Designing an antibody Fv against a tail fiber assembly protein

A surface made of helices and loops, with hydrophobic side chains scattered among polar and charged ones, poses a chemical problem: a binder must cover nonpolar atoms while compensating the polar groups it strips of water. Here that surface belongs to a tail fiber assembly protein from Enterobacteriaceae, and the binder is an antibody Fv.

Target sequence: MAASPKKARLREQADGEISWLQDAVSENMATAEEISALSEWRKYRVLLMRVDINQAPDILWPTKPNT

Starting design: VH: QVQLPESGPRLVKPSETLSLTCSVSGESLSGDIQVWTWIRQHPGKGLEWIGNILTVGLTSYSPSLKTRLTISIDTSKNQFYLRLNSATAADTAVYYCARLLFIPVGPKNLILVLDVWGQGTTVTVSS VL: DIVMTQSPLSLPVTPGEPASISCRSSQSLVNSNGNILLDWYLQKPGQSPQLLIYLASTRASGVPDRFSGSGSGTYFTLKISRVEAEDVGVYYCMQNLQLQLTFGQGTKVEIK

Structure prediction before any mutation:
């Protein structure tokens, strides 16, 4: 079992958070905190996609946005 | 100090596209997340929100204008734009761009405030 | 849609006297963090709007202390303790509880 299942789960979580936060903006419902959270999740997803799982066990996982 | 001059044609013919530019100075659009706004004021009337754009290009639009409305951003030019298709006389107004600034008011507690407005530009839609 | 209703729509004033403007919202403007998302703007003749008050009661930078805001929930008041000639113009309340911003109709303050 490679380290890729963790990266895939984290990406799926980030995609879900970004998706509903983008909907909140486009539906005119987003709060200031939700817009800020959207920015944080988008930055997190970029960092996550740059993670090289072949660096195990020395993988530096990005920190999730505070929920 | 942040300034938001509006520019574009002052006269638009009916059925044509109303196009305006907001040029941002004193702040970079490629910096921290911000919300940028278009608002208009019809002759002798109050203020009407048109829409917002986030720095990343995501938009929110007035439901009454949404089908004709496009707001876009070009961070390399430090500008954001309003396009309103199929203009009619009802679109005659003074158009403002403005900034919705994030203000922290406590731990994990943010608000947005329209703190800076452009000087406004009058657009007349007439034959 | 959150509807903002101002009263009065026209307010003739004598310099040196107090003035009061009310604003009602069709729903509470208190967010989940307890913030009161009601702002006041002044549009002086021939100028763009400028921020006076945010969070119902907080004066924006450079706004004289003769301006004060109060209220909660659905009813809000802007007061000018002693009107000066430079205070003429149209005053707007605005809500930003939602990204769909809505303004009151405006209150025109003028010297009588």
């Amino acid at each position: 079992m490679a380290a890729s299942p963790k990266k895939a789960r984290l990406r799926e979580q980030a995609d879900g958070e970004i998706s509903w936060l983008q909907d909140a903006v486009s539906e005119n419902m987003a709060t200031a905190e939700e817009i800020s959270a959207l920015s944080e999740w988008r930055k997190y997803r970029v960092l996550l996609m740059r993670v090289d799982i072949n660096q195990a066990p020395d993988i530096l996982w990005p920190t999730k946005p505070n929920t | 100090q942040v300034q938001l001059p509006e520019s574009g044609p002052r006269l638009v013919k009916p059925s044509e596209t109303l196009s305006l530019t907001c040029s941002v100075s004193g702040e970079s659009l490629s910096g921290d997340i911000q919300v940028w706004t278009w608002i208009r004021q019809h002759p002798g009337k109050g203020l009407e929100w048109i829409g917002n754009i986030l720095t990343v290009g995501l938009t929110s639009y007035s439901p009454s204008l949404k089908t004709r409305l496009t707001i876009s951003i070009d961070t390399s030019k430090n500008q954001f734009y309003l396009r309103l298709n199929s203009a009619t006389a009802a679109d005659t107004a003074v158009y403002y761009c403005a900034r919705l600034l994030f203000i922290p008011v406590g731990p994990k507690n943010l608000i947005l405030v329209l703190d800076v407005w452009g000087q406004g530009t009058t657009v007349t839609v007439s034959s | 849609d959150i509807v903002m209703t101002q009263s009065p729509l026209s307010l003739p004033v004598t310099p040196g006297e107090p003035a009061s403007i009310s604003c009602r919202s069709s729903q509470s403007l208190v967010n989940s963090n307890g913030n009161i998302l009601l702002d006041w703007y002044l549009q002086k003749p021939g100028q763009s709007p400028q921020l006076l008050i945010y969070l119902a009661s907080t004066r924006a930078s450079g706004v004289p202390d003769r301006f004060s805001g109060s209220g909660s929930g659905t009813y809000f008041t802007l007061k000018i303790s002693r009107v000066e000639a430079e205070d003429v113009g149209v005053y707007y309340c605005m809500q930003n509880l939602q990204l769909q911003l809505t303004f009151g109709q405006g209150t025109k303050v003028e010297i009588k």

Every structure and outcome below is predicted by computation, and none has been measured. Residues are numbered sequentially along each chain, not by an antibody convention. Each trial edits the parent sequence, meaning the best design so far, and is compared with it.

1. The first trial makes heavy-chain I33L/T59E/F102L/I111P. In the parent sequence, I33 rests on target I35 and S39, and F102 on target A32 and I35; T59 and I111 only graze the surface. The predicted effect is strongly negative. L102 keeps the same partners, but L33 loosens and P111 has no steady contact. Heavy-chain L110 loses its backbone hydrogen bond to target E33, perhaps because the adjacent proline reshapes the loop, although no edit is tested alone.

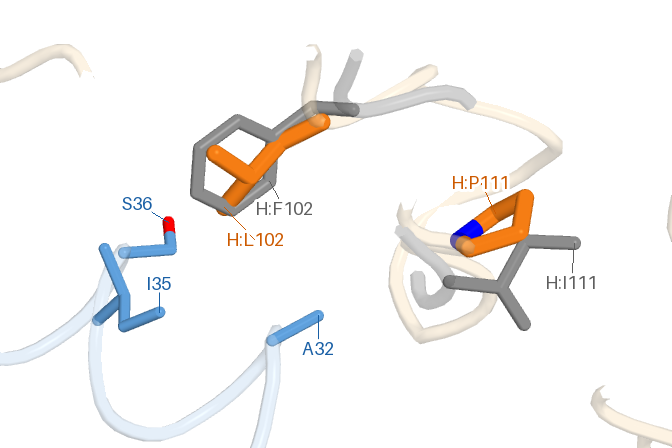
Heavy-chain F102L/I111P near target A32, I35 and S36, with old side chains gray, new ones orange and target residues blue. Only one of the repeated predictions is pictured each time, with dashes for its possible hydrogen bonds; the description keeps to bonds found in a majority of the models.

2. Heavy-chain T59A/S60T/Y61W accompanies light-chain L99M. T59 and S60 brush the target, and Y61 makes a backbone hydrogen bond to target N28. L99, in CDR-L3, lies against target V25, N28, A30 and I35 and pairs backbones with N28. The predicted effect is negative. T60 settles onto target V25 and N28, but M99 retains only I35 and the hydrogen bonds to N28 disappear. A looser hold on this target loop may be responsible.

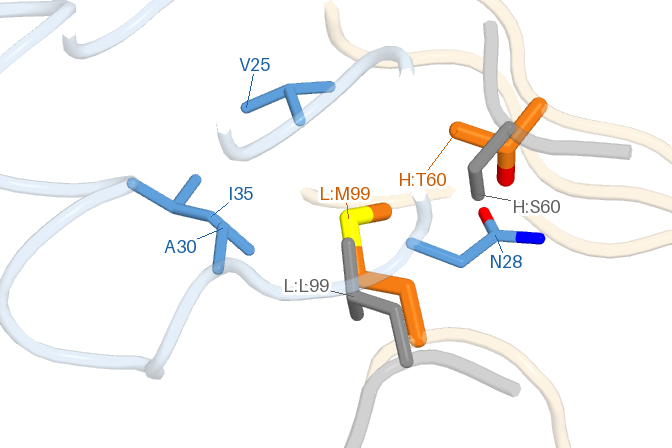
Light-chain L99M and heavy-chain S60T beside target V25, N28, A30 and I35.

3. Light-chain L99P alone replaces the leucine that spans target V25, N28, A30 and I35. Its predicted effect is strongly negative, and no reliable binding arrangement emerges. Proline lacks an amide hydrogen and restricts the backbone, so it plausibly disrupts both hydrogen bonding and packing.

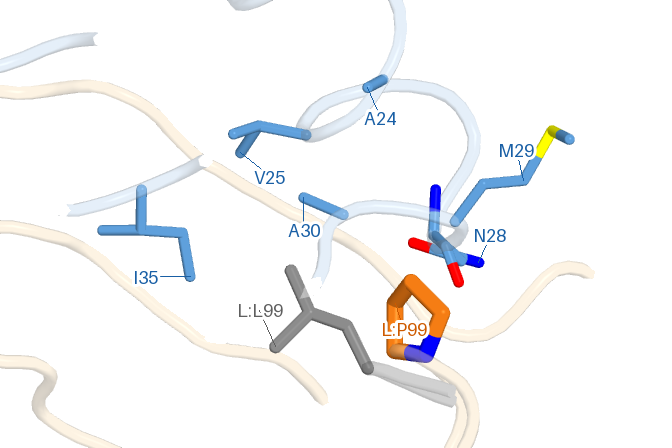
Light-chain L99P, overlaid on the parent pose, with target V25, N28, A30 and I35.

4. Heavy-chain S60L enlarges a serine that skims target V25 and N28, while light-chain L99V shortens the leucine packed against them. A large negative effect is predicted. L60 gains no firm contact, and V99 reaches only target I35. Light-chain Q100 gains hydrogen bonding to target N28, but that apparently cannot repay the lost packing.

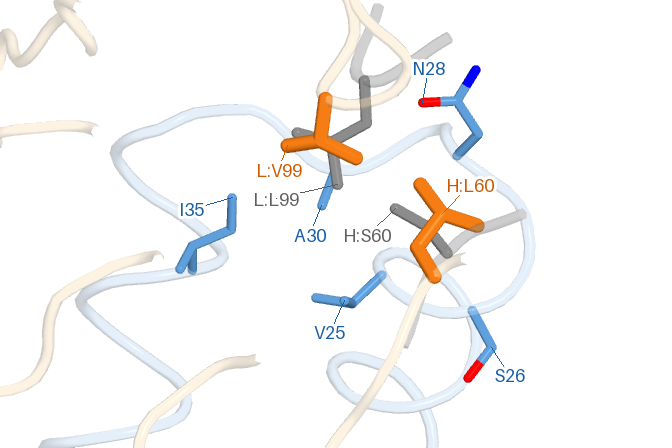
Light-chain L99V and heavy-chain S60L near target V25, N28 and I35.

5. Light-chain L99K puts a long, charged side chain where leucine meets target V25, N28, A30 and I35. The predicted effect is strongly negative, with the Fv no longer confidently placed. The likely cost is burying a charge among mostly nonpolar neighbors.

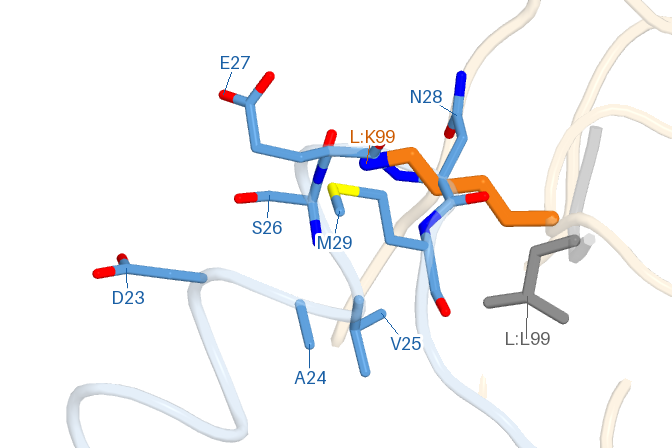
Light-chain L99K, overlaid on the parent pose, along target D23 to M29.

6. Heavy-chain S60L is now paired with light-chain L99R, again replacing the serine and leucine that face target V25 and N28. Here the predicted effect is strongly negative, and the complex is too uncertain to assign contacts. Arginine may share lysine's difficulty, although S60L could contribute.

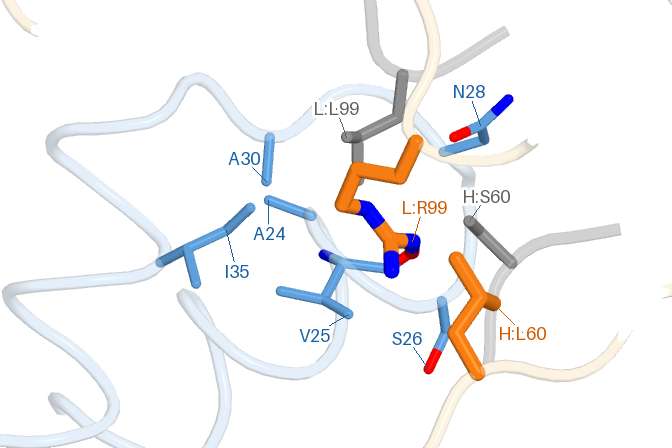
Light-chain L99R and heavy-chain S60L with target V25, N28, A30 and I35.

7. Heavy-chain V56T exchanges a methyl group for a hydroxyl on a CDR-H2 residue lying against target R42. The predicted effect is positive, and V56T enters the parent sequence. T56 touches R42 only lightly, while heavy-chain S60 closes onto target V25. A polar side chain of similar size probably suits the surroundings of arginine better, though no new hydrogen bond appears.

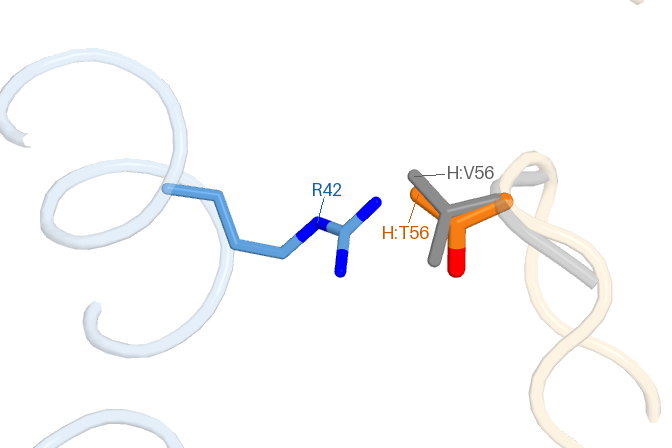
Heavy-chain V56T beside target R42.

8. This trial combines heavy-chain L112F with light-chain L99M. L112 contacts target A32, while L99 now covers target V25, N28 and I35 and still pairs with the N28 backbone. Together the edits have a negative predicted effect. F112 extends to target I35, M99 shifts the backbone bond to target A30, and heavy-chain L54 leaves I35. These mixed changes do not clearly explain the decline.

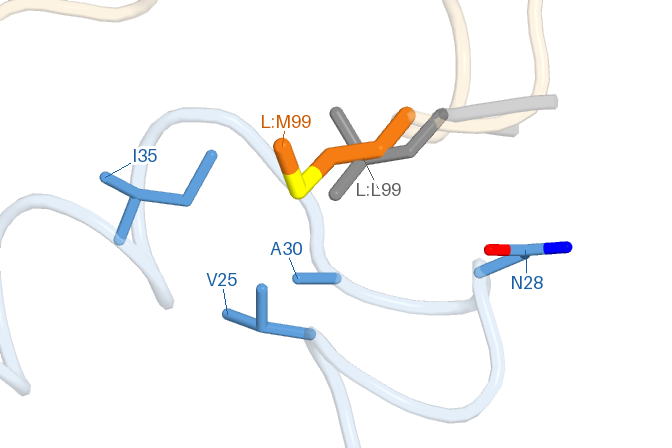
Light-chain L99M among target V25, N28, A30 and I35.

9. Next comes heavy-chain S60N/L100F/K108D/N109Y. S60 rests on target V25, L100 has no steady partner, K108 hydrogen-bonds to the backbone of target N66, and N109 grazes target E33. The predicted effect is strongly negative. The Fv adopts a different pose, with D108 forming a salt bridge to target R42, Y109 against target R45 and F100 against target R50. The charge reversal may help draw the loop toward these arginines, at the expense of the original interface.

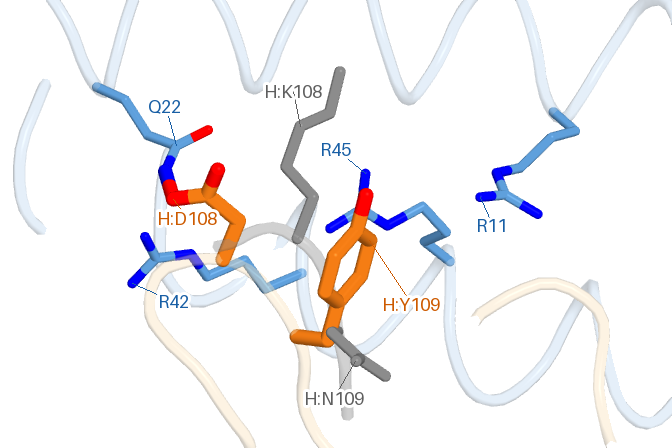
Heavy-chain K108D/N109Y near target R42 and R45, with the parent binder overlaid on the new pose.

10. Heavy-chain Y61F and light-chain L99R alter residues that each make a backbone hydrogen bond to target N28. The effect is predicted to be strongly negative, leaving no dependable model of the complex. Y61F is not isolated, but the result again suggests that light-chain position 99 tolerates positive charge poorly.

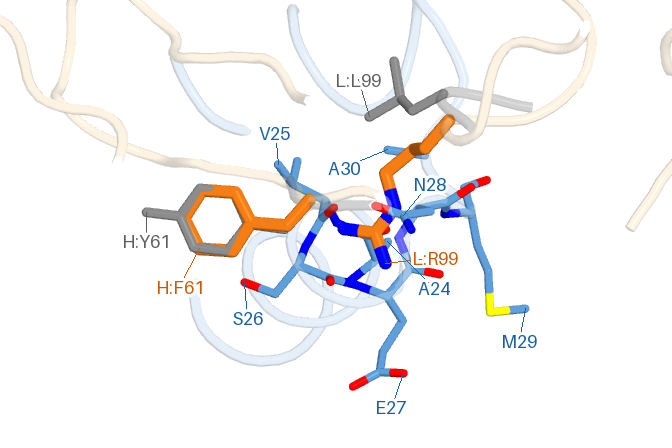
Light-chain L99R and heavy-chain Y61F, overlaid on the parent pose, along target A24 to A30.

11. Heavy-chain I33F/F102V enlarges the residue on target I35 and S39 and shrinks the one on target A32 and I35. The predicted effect is roughly neutral, so the parent sequence stands. F33 moves to target S36, V102 keeps its predecessor's partners, and light-chain Q98 picks up target M29. Gains and losses seem to balance.

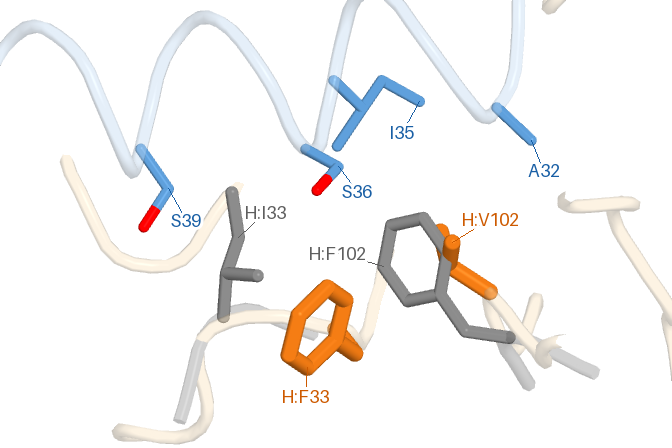
Heavy-chain I33F/F102V with target A32, I35, S36 and S39.

12. Heavy-chain Y61H/F102Y/L112F joins light-chain L99M. Beforehand, Y61 and L99 hydrogen-bond to target N28, F102 covers target A32 and I35, and L112 touches A32. The predicted effect is positive, and all four edits are carried forward. H61 preserves the bond to N28, Y102 adds target S36, and F112 adds target T31 and I35. M99 lies against target V25, A30 and I35, pairing with the A30 backbone. Since L112F with L99M is unfavorable in trial 8, the difference lies in Y61H, F102Y or their interplay with that pair.

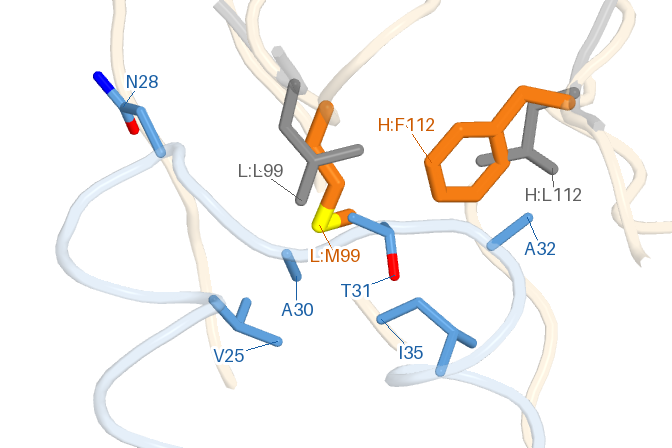
Light-chain L99M and heavy-chain L112F with target V25, A30, T31, A32 and I35.

13. Light-chain S32D introduces a negative charge at a CDR-L1 position with no lasting target contact. An essentially neutral effect is predicted, and the edit is not kept. The aspartate also finds no partner, which probably explains why it matters so little.

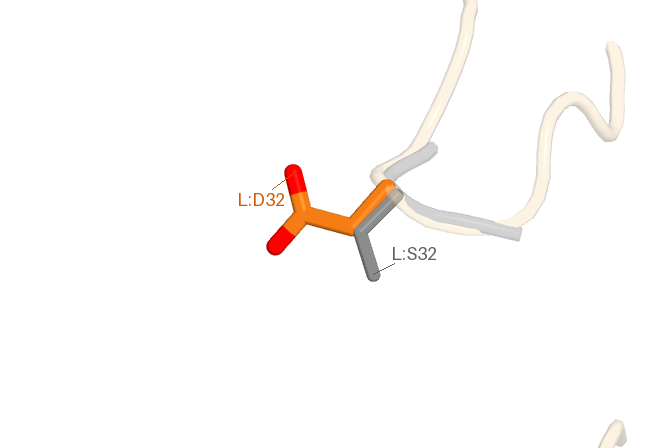
Light-chain S32D, with no target residue near enough to draw.

14. Heavy-chain Y102F removes the hydroxyl from the ring lying across target A32, I35 and S36. The predicted effect is negative, so tyrosine stays. F102 holds A32 and I35 but loses S36, and heavy-chain I33 slips from target L38 and S39 to S36. This single edit isolates the value of the hydroxyl in this background. It may extend the ring's fit toward the polar serine, although no hydrogen bond is seen.

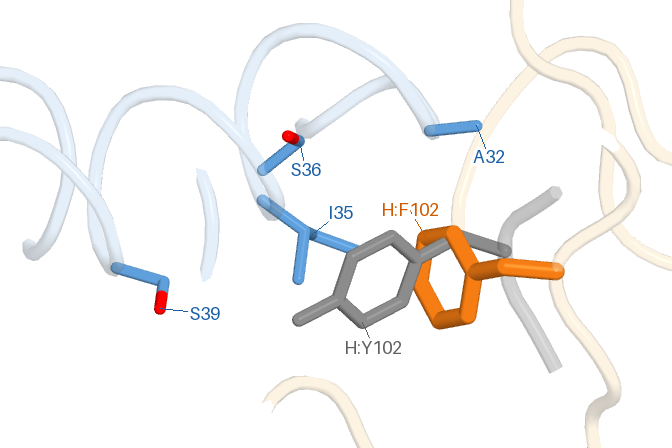
Heavy-chain Y102F beside target A32, I35, S36 and S39.

15. Heavy-chain L58G/S60D/L110N/I111V changes both CDR-H2 and CDR-H3. L58 contacts target Q22 and V25, and S60 contacts target V25 and N28. L110 covers target A32, E33 and S36, with a backbone bond to E33, while I111 brushes A32. The predicted effect is strongly negative, and the Fv finds no convincing position. Losing both leucines plausibly removes needed nonpolar surface, but the blame cannot be divided among the edits.

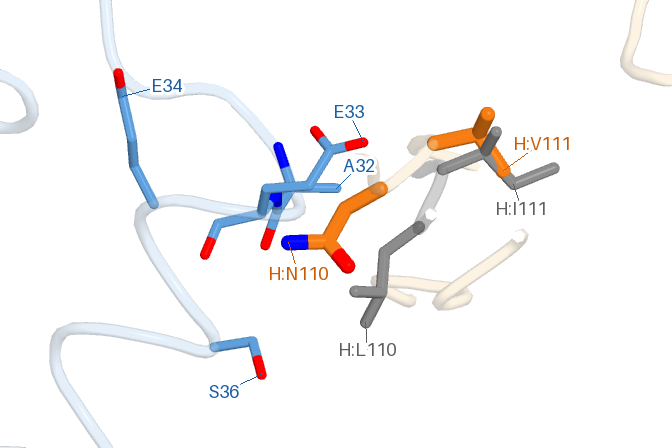
Heavy-chain L110N/I111V, overlaid on the parent pose, near target A32, E33 and S36.

16. Heavy-chain W36F/L101D changes residues in CDR-H1 and CDR-H3, neither in steady contact with the target. The predicted effect is positive, and both edits are kept. F36 and D101 likewise lack target partners, but heavy-chain I33 gains a backbone hydrogen bond to target S39. The benefit is probably indirect, through loop positioning, and could come from either edit or both.

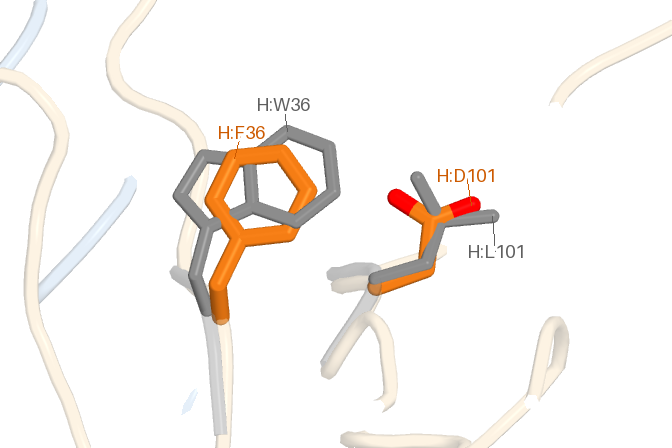
Heavy-chain W36F/L101D, with no target residue near enough to draw.

The best design overall is that of trial 16, which is predicted to be far better than the start. It carries heavy-chain W36F/V56T/Y61H/L101D/F102Y/L112F and light-chain L99M.

Final design: VH: QVQLPESGPRLVKPSETLSLTCSVSGESLSGDIQVFTWIRQHPGKGLEWIGNILTTGLTSHSPSLKTRLTISIDTSKNQFYLRLNSATAADTAVYYCARLDYIPVGPKNLIFVLDVWGQGTTVTVSS VL: DIVMTQSPLSLPVTPGEPASISCRSSQSLVNSNGNILLDWYLQKPGQSPQLLIYLASTRASGVPDRFSGSGSGTYFTLKISRVEAEDVGVYYCMQNLQMQLTFGQGTKVEIK

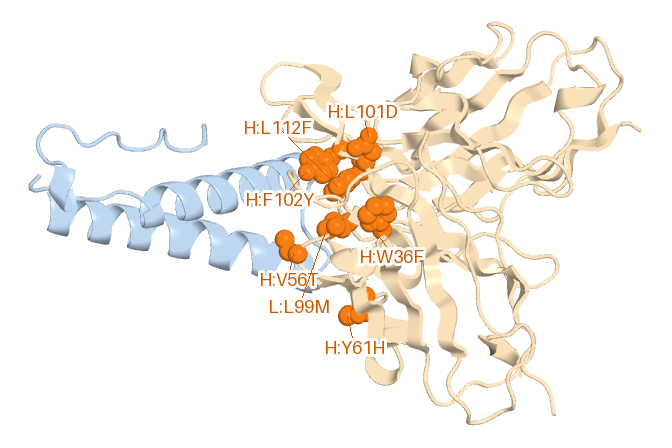
The final complex, with the target pale blue, the binder pale orange and side chains that differ from the start as orange spheres.

The predictions favor a binder that covers target V25, A30, A32 and I35 with nonpolar groups while hydrogen-bonding to the loop around target N28. Light-chain position 99 does both and suits leucine or, with the accompanying heavy-chain edits, methionine. In CDR-H3, heavy-chain Y102, L110 and F112 surround target A32, with tyrosine preferred over phenylalanine at 102. Heavy-chain L54 and L58 cover target V25, and heavy-chain I33 lies against target L38 and S39.

Around this center, the favored design is more polar. Heavy-chain T56 ends up against target R42, heavy-chain S60 and H61 and light-chain Q100 meet target N28, and light-chain N33 hydrogen-bonds to target E33. Heavy-chain K108 bonds to target N66, and heavy-chain D32 forms a salt bridge with target K43, despite the like charge of target E40 nearby.

The predictions disfavor proline or positive charge at light-chain 99. Less certainly, because the edits come in groups, they also disfavor shortening that residue, removing heavy-chain L58 and L110, or placing proline at heavy-chain 111.